A lone histidine sat among the charged side chains of the binding site on this target, a bacterial antitoxin. To one side of it lay a cluster of lysines and arginines, and to the other a helical stretch of alanines led toward a group of acidic residues.

Target sequence: MMKHEEIYRATLAKWGEQAQYDQAVEECAELIAALKHFRREKIDAAAVISELADVTLMIGQLTYMFGPDEVEKAVAVKLSKLHNLLET

Starting minibinder, 92 residues: GDEAKNAFFIYLFRVYYALKAGTMSEEDLEALLAEMKRLLEIFVPVRQGNPDADSQVGRDAVGWSDEVVDDTITVLQVDILRIQAQLSRLRQ

A model of the two together, with the target as the first chain:
């Protein structure tokens, strides 16, 4: 069901929960910095895409750890609300 | 453009990549952390209209737009988070 579950499980088993939380914070901070530097034209889109990939993998890691089914349910609720907003 | 502003953002850009490389020693990370905090203490008062007259970079920043100063503060704040995360991993 969840893509890359085997990697997320192995990563969690090897380094533990706290390491994943710390890495997720760092990757989010790196994306924020990258977006600011991109706006200032100091880095290109390829660098932003690299940071997006890092954040995407950490979101997957956290989703696996907190419960993919519960996250999916929450996303469905948010998508339903967004769909209503776009139709009006 | 503004040579001082460009030089400063080149510096911030170099910090961004140094941290991304992930190879800084604990000593170098501590020195960088102290510098990022010092710079934050310079730029926050600029945004508040009360710049530090003893700081050249603070004096230079008076002429920068609010958006540029806000972006600078944001980058400094997130770099502090990045440094703290790296220090935490080294100390485990």
């Amino acid at each position: 069901m969840m893509k890359h579950e085997e990697i997320y499980r192995a990563t969690l088993a090897k380094w533990g929960e706290q390491a994943q939380y710390d890495q997720a914070v760092e990757e989010c901070a790196e994306l924020i910095a990258a977006l600011k530097h991109f706006r200032r034209e100091k880095i290109d889109a390829a660098a932003v895409i690299s940071e997006l990939a890092d954040v995407t993998l950490m979101i997957g890691q956290l989703t696996y750890m907190f419960g993919p089914d519960e996250v999916e349910k929450a996303v469905a609720v948010k998508l339903s609300k967004l769909h209503n907003l776009l139709e009006t | 453009g503004d040579e001082a502003k460009n030089a400063f953002f080149i510096y911030l850009f170099r910090v961004y990549y140094a941290l991304k490389a992930g190879t800084m020693s604990e000593e170098d990370l501590e020195a960088l952390l102290a510098e990022m905090k010092r710079l934050l203490e310079i730029f926050v008062p600029v945004r508040q209209g009360n710049p530090d007259a003893d700081s050249q970079v603070g004096r230079d920043a008076v002429g920068w737009s609010d958006e540029v100063v806000d972006d600078t503060i944001t980058v400094l704040q997130v770099d502090i988070l990045r440094i703290q995360a790296q220090l935490s991993r080294l100390r485990q």

All structures and binding effects described here were predicted by computation, and none was measured.

The binder met the target with helices 1 and 4. On helix 1, Tyr16 rested against the target's Ala33, Ala34 and His37, while Lys20 paired with its Glu30, Glu51 and Asp54. Helix 4 ran from Glu67 and Asp71, facing the basic cluster, to Gln86 and Arg89, facing target Glu26. Each mutant was compared with its parent, the best design up to that point.

## Mutant 1: F13L

Here F13L raised predicted binding. On binder helix 1, phenylalanine had lain against Lys42 and Ile43 in a target loop. Leucine kept the Lys42 contact and exchanged Ile43 for His37, so a smaller, branched hydrophobic side chain probably fitted better between the histidine and the loop. This mutant became the parent.

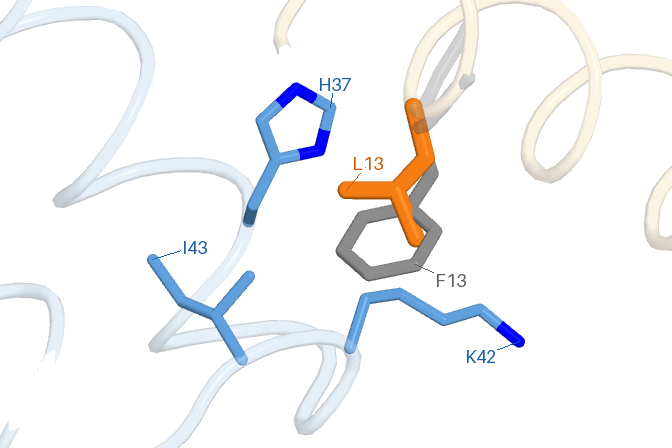
F13L, with the old side chain in gray, the new one in orange, and target His37, Lys42 and Ile43 in blue. Each close-up shows one of several predicted models, with close polar atoms joined by dashes; only those that persist from model to model count as bonds in the text.

## Mutant 2: D71W

If D71W were made, the prediction ran, binding would be severely compromised. The aspartate on helix 4 had packed against target Lys36 and formed a salt bridge with it. The mutant could not be placed on the target reliably, so its contacts were unknown. Trading a complementary charge for a bulky ring was a plausible cause, and Asp71 stayed.

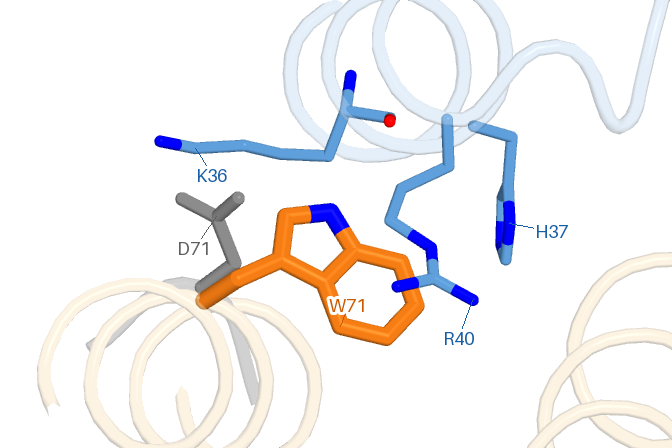
D71W beside target Lys36, His37 and Arg40.

## Mutant 3: F9W

Compared with the parent, F9W produced much tighter modelled binding. Phenylalanine at this helix 1 position had reached only target Arg40, whereas tryptophan spread over Lys36, His37 and Arg40. Elsewhere, binder Glu67 gained a salt bridge to Arg40, and binder Ser88 lost a hydrogen bond to target Asp22. The broad indole probably helped by covering the histidine and the hydrocarbon stems of the basic residues. F9W was carried forward.

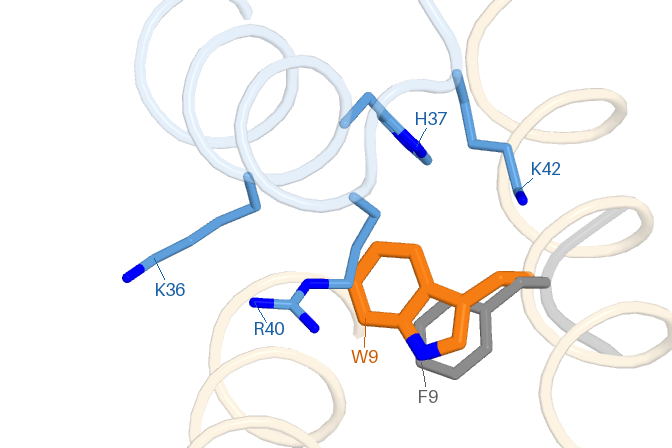
F9W with target Lys36, His37, Arg40 and Lys42.

## Mutant 4: W9S+V68I

The calculations placed W9S+V68I far below the parent. Serine gave up the tryptophan's packing and merely grazed target Lys42, and the bridge from binder Glu67 to target Arg40 disappeared. Position 68, on helix 4, only brushed Arg40 with either side chain. Losing the indole was therefore the likelier cause, although neither mutation was tested alone. Both were dropped.

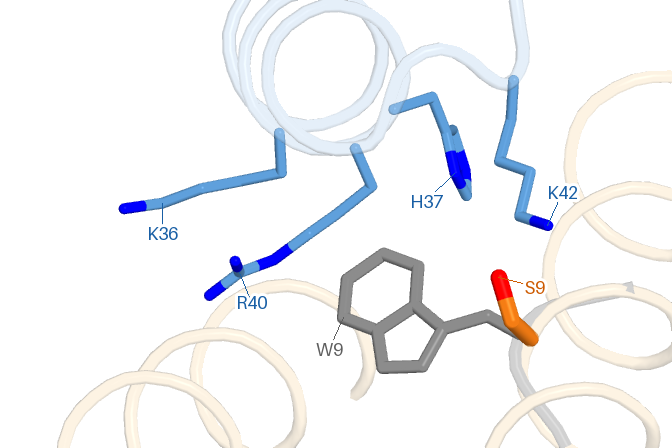
W9S with target Lys36, His37, Arg40 and Lys42.

## Mutant 5: A85V

Against the target, A85V made for a better predicted binder. Alanine, toward the end of helix 4, had touched target Glu26. Valine reached Asp22 as well, and binder Leu81 settled against target Val25. The extra methyl groups seemed to fill spare room between the helices, and Val85 joined the parent.

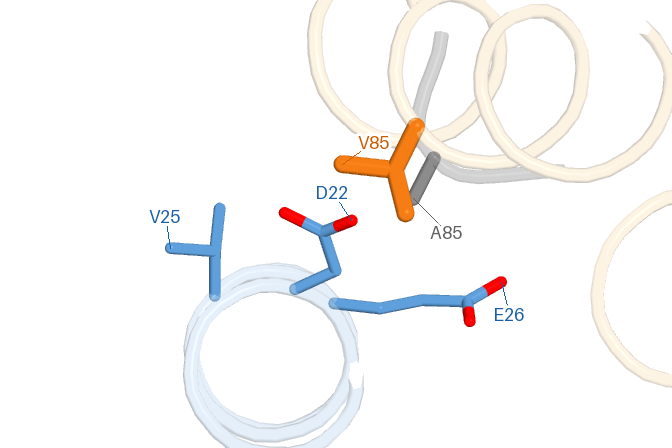
A85V facing target Asp22, Val25 and Glu26.

## Mutant 6: Q86M

Here Q86M lowered computed binding. Glutamine on helix 4 had hydrogen-bonded to target Glu26, but methionine, which has no side-chain donor, found no lasting partner. Glu26 also lost its packing with binder Val85 and its salt bridge with binder Arg89, engaging binder Arg82 instead. That rearrangement apparently failed to compensate, and Gln86 was retained.

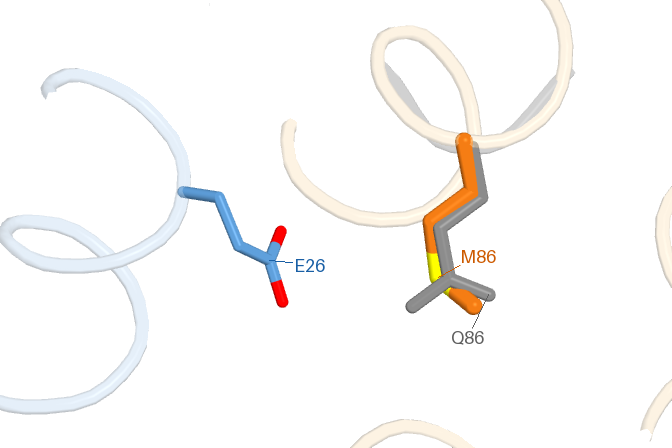
Q86M near target Glu26.

## Mutant 7: N6D

With N6D, binding was expected to be essentially untouched. Asparagine near the start of helix 1 had scarcely met target Lys42, while aspartate formed a salt bridge with it. An exposed ion pair often repays little more than the cost of displacing water, which may have been the case here. The parent kept Asn6.

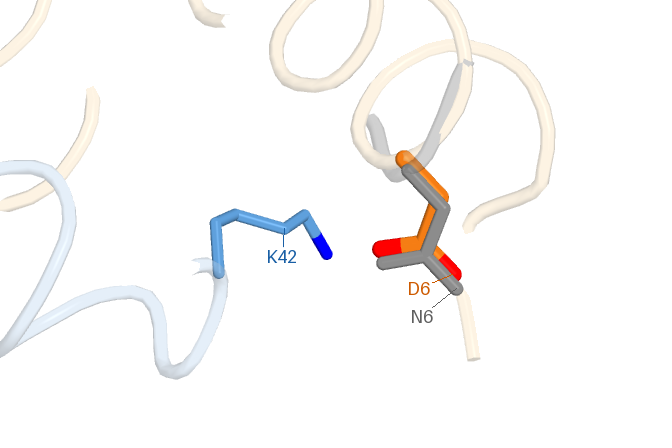
N6D near target Lys42.

## Mutant 8: I10D+V78A

Relative to the parent, I10D+V78A produced tighter predicted binding. On helix 1, aspartate turned a glancing contact with target Lys42 into a salt bridge. On helix 4, valine had covered target Ala29, Ile32 and Ala33, while alanine kept only Ala29, and binder Leu81 left target Val25. The gain could have come from the new charge pair, an easier fit against the target helix, or both. The mutations were carried forward together.

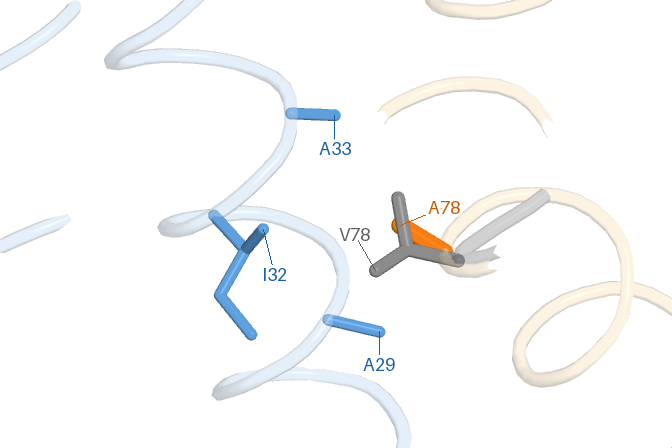
V78A opposite target Ala29, Ile32 and Ala33.

## Mutant 9: V85H

Modelling placed V85H below the parent. Valine by now lay against target Asp22, Val25 and Glu26, and histidine lost the Glu26 contact. Its larger, polar ring probably suited this patch less well than a compact hydrophobic group did. Val85 remained.

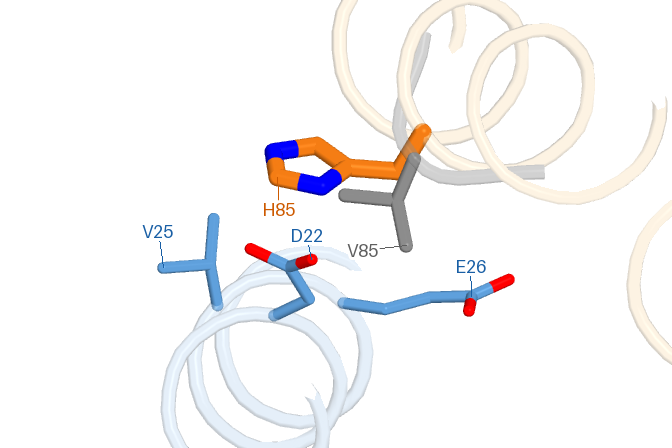
V85H facing target Asp22, Val25 and Glu26.

## Mutant 10: R82M

R82M made for a practically unchanged binder in the predictions. Arginine on helix 4 had packed against target Ala29 and Glu30 and formed a salt bridge with the latter. Methionine kept only the Glu30 packing, but binder Tyr16 gained a hydrogen bond to that residue's backbone, and binder Lys20 also packed against it. These contacts may have offset the loss. The mutation was not adopted.

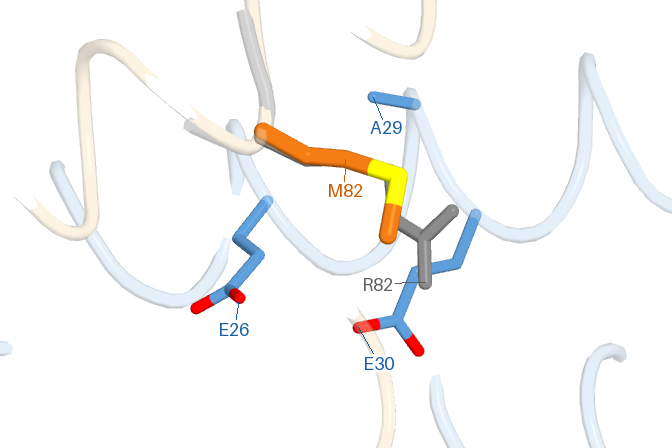
R82M with target Glu26, Ala29 and Glu30.

## Mutant 11: T74W

Here T74W kept predicted binding steady. Threonine and tryptophan both leaned on target Lys36 from helix 4. Binder Val68 gained packing with target Arg40, and binder Ala78 with target Ile32, without evident benefit. The position seemed to accept bulk without rewarding it, and Thr74 stayed.

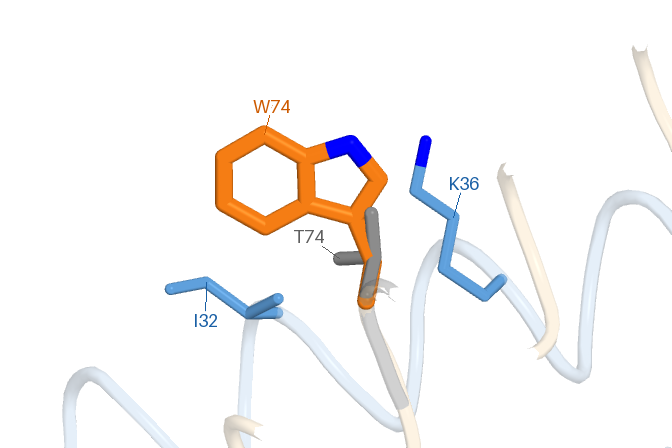
T74W beside target Ile32 and Lys36.

## Mutant 12: L13D

If L13D were made, the models indicated, binding would probably be compromised. Leucine had contacted target His37 and Lys42, whereas aspartate touched only Lys42 and formed no salt bridge. Binder Trp9 picked up Lys42, but binder Tyr16 lost its packing on target Glu30. Despite the nearby positive charge, this position appeared to need a nonpolar group against the histidine. Leu13 was kept.

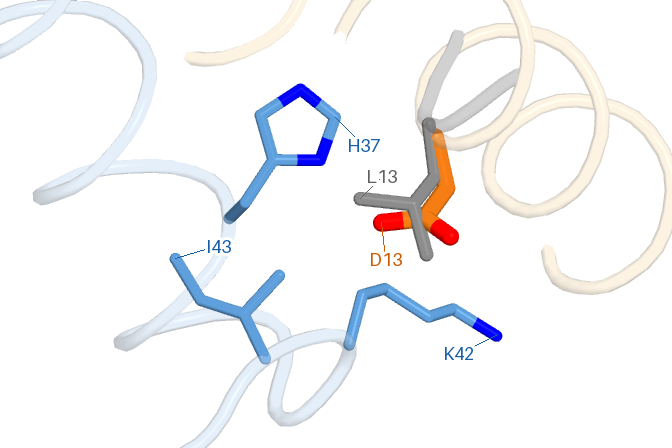
L13D with target His37, Lys42 and Ile43.

## Mutant 13: Q86R

Compared with the parent, Q86R produced roughly equivalent computed binding. The hydrogen bond to target Glu26 became a salt bridge. Binder Leu81 gained contact with target Val25 and Ala29, and binder Arg89 with target Asp22, while binder Val85 slipped off Glu26. Read alongside Q86M, this suggested that a polar partner for Glu26 mattered more than its charge. The parent kept glutamine.

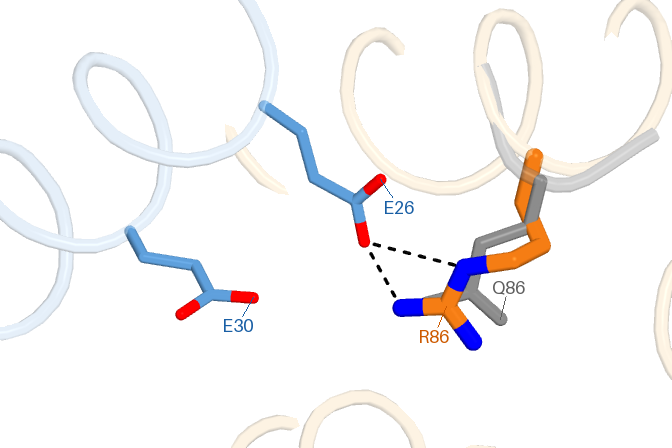
Q86R near target Glu26 and Glu30.

## Mutant 14: L12Y+D71E

The prediction for L12Y+D71E fell below the parent. Position 12 on helix 1 only skimmed target His37, before and after. Asp71 in this parent bridged target Lys36, Arg39 and Arg40, while glutamate still packed on Lys36 but paired only with Arg39. Binder Glu67 also lost its bridge to Arg40, which now lay near the like charge of binder Lys5. The longer acid probably disturbed this network, though a cost from the tyrosine could not be excluded. Neither mutation was kept.

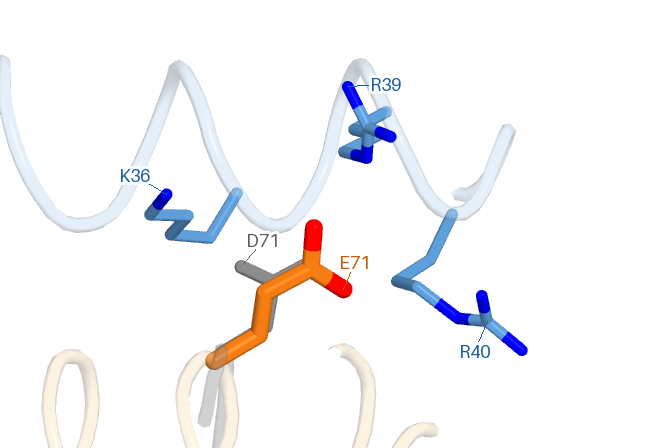
D71E among target Lys36, Arg39 and Arg40.

## Mutant 15: T74Q+R82F

Against the target, T74Q+R82F made for a far worse predicted binder. Gln74 preserved the packing on target Lys36 and added a hydrogen bond. Phe82 gave up arginine's Ala29 contact and Glu30 salt bridge, and lay against target Glu26 and Glu30. Binder Tyr16 switched its hydrogen bond from target Glu51 to the Glu30 backbone, binder Ala78 shifted from target Ala29 to Ile32, and binder Leu81 regained target Val25.

Because R82M had been tolerated, the missing salt bridge alone was a poor explanation. A rigid ring against acidic residues may have been costly, but its effect could not be separated from that of T74Q. Both were discarded.

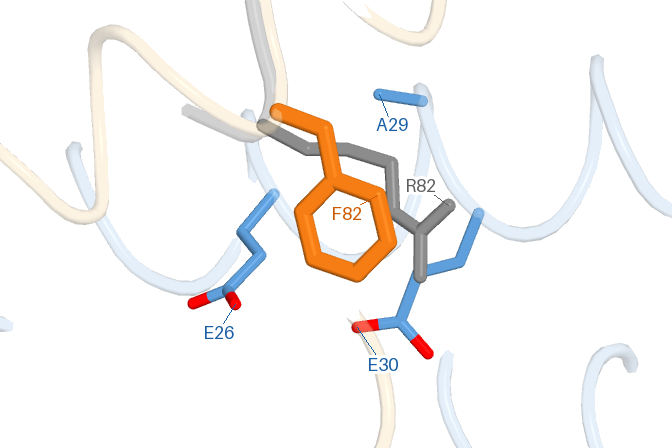
R82F with target Glu26, Ala29 and Glu30.

## Mutant 16: N6E

Here N6E left modelled binding about where it was. Like aspartate before it, glutamate replaced a faint contact with target Lys42 by a salt bridge. Charge pairing from this position seemed to add little at either side-chain length, and Asn6 remained.

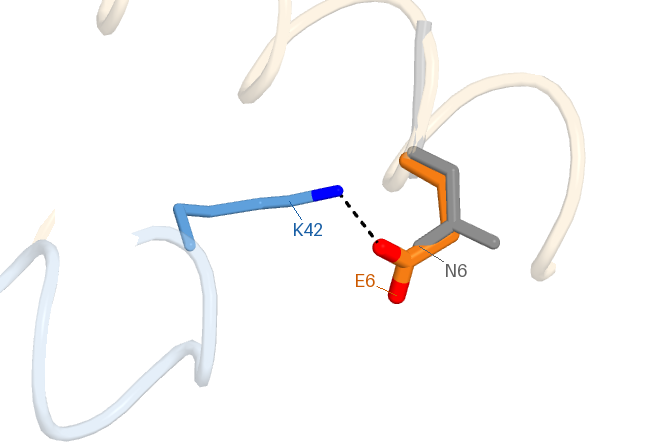
N6E near target Lys42.

## What the predictions favored

The best design was mutant 8, which carried F9W+I10D+F13L+V78A+A85V. It was predicted to bind far better than the starting design, with a confidently modelled interface.

Final sequence: GDEAKNAFWDYLLRVYYALKAGTMSEEDLEALLAEMKRLLEIFVPVRQGNPDADSQVGRDAVGWSDEVVDDTITVLQADILRIQVQLSRLRQ

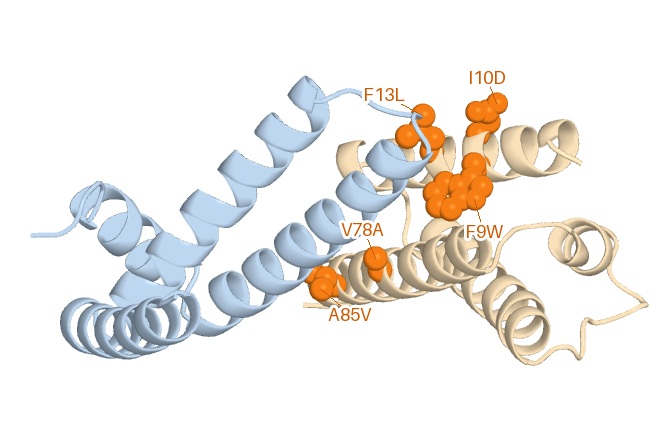
The whole final complex, with the target in pale blue, the binder in pale orange, and side chains that differ from the start as orange spheres.

On binder helix 1, the predictions favored hydrophobic cover around target His37, from a broad tryptophan at position 9 and a leucine at 13. Binder Tyr16, Tyr17 and Lys20 completed that face but were never varied. Aspartate at 10 and alanine at 78 were favored as a pair, with their separate contributions unknown.

On helix 4, the favored pattern complemented the target's charges. A short aspartate at 71, accompanied by Glu67, faced target Lys36, Arg39 and Arg40. At the acidic end, a compact valine at 85 and a hydrogen-bond donor at 86, either glutamine or arginine, joined binder Arg89 around target Glu26.

The predictions argued against aspartate at binder position 13, tryptophan at 71, histidine at 85 and methionine at 86. Less directly, the double mutants warned against shrinking residue 9, lengthening the acid at 71 or placing a ring at 82. An acid at 6 or more bulk at 74 added contacts without improving expected binding.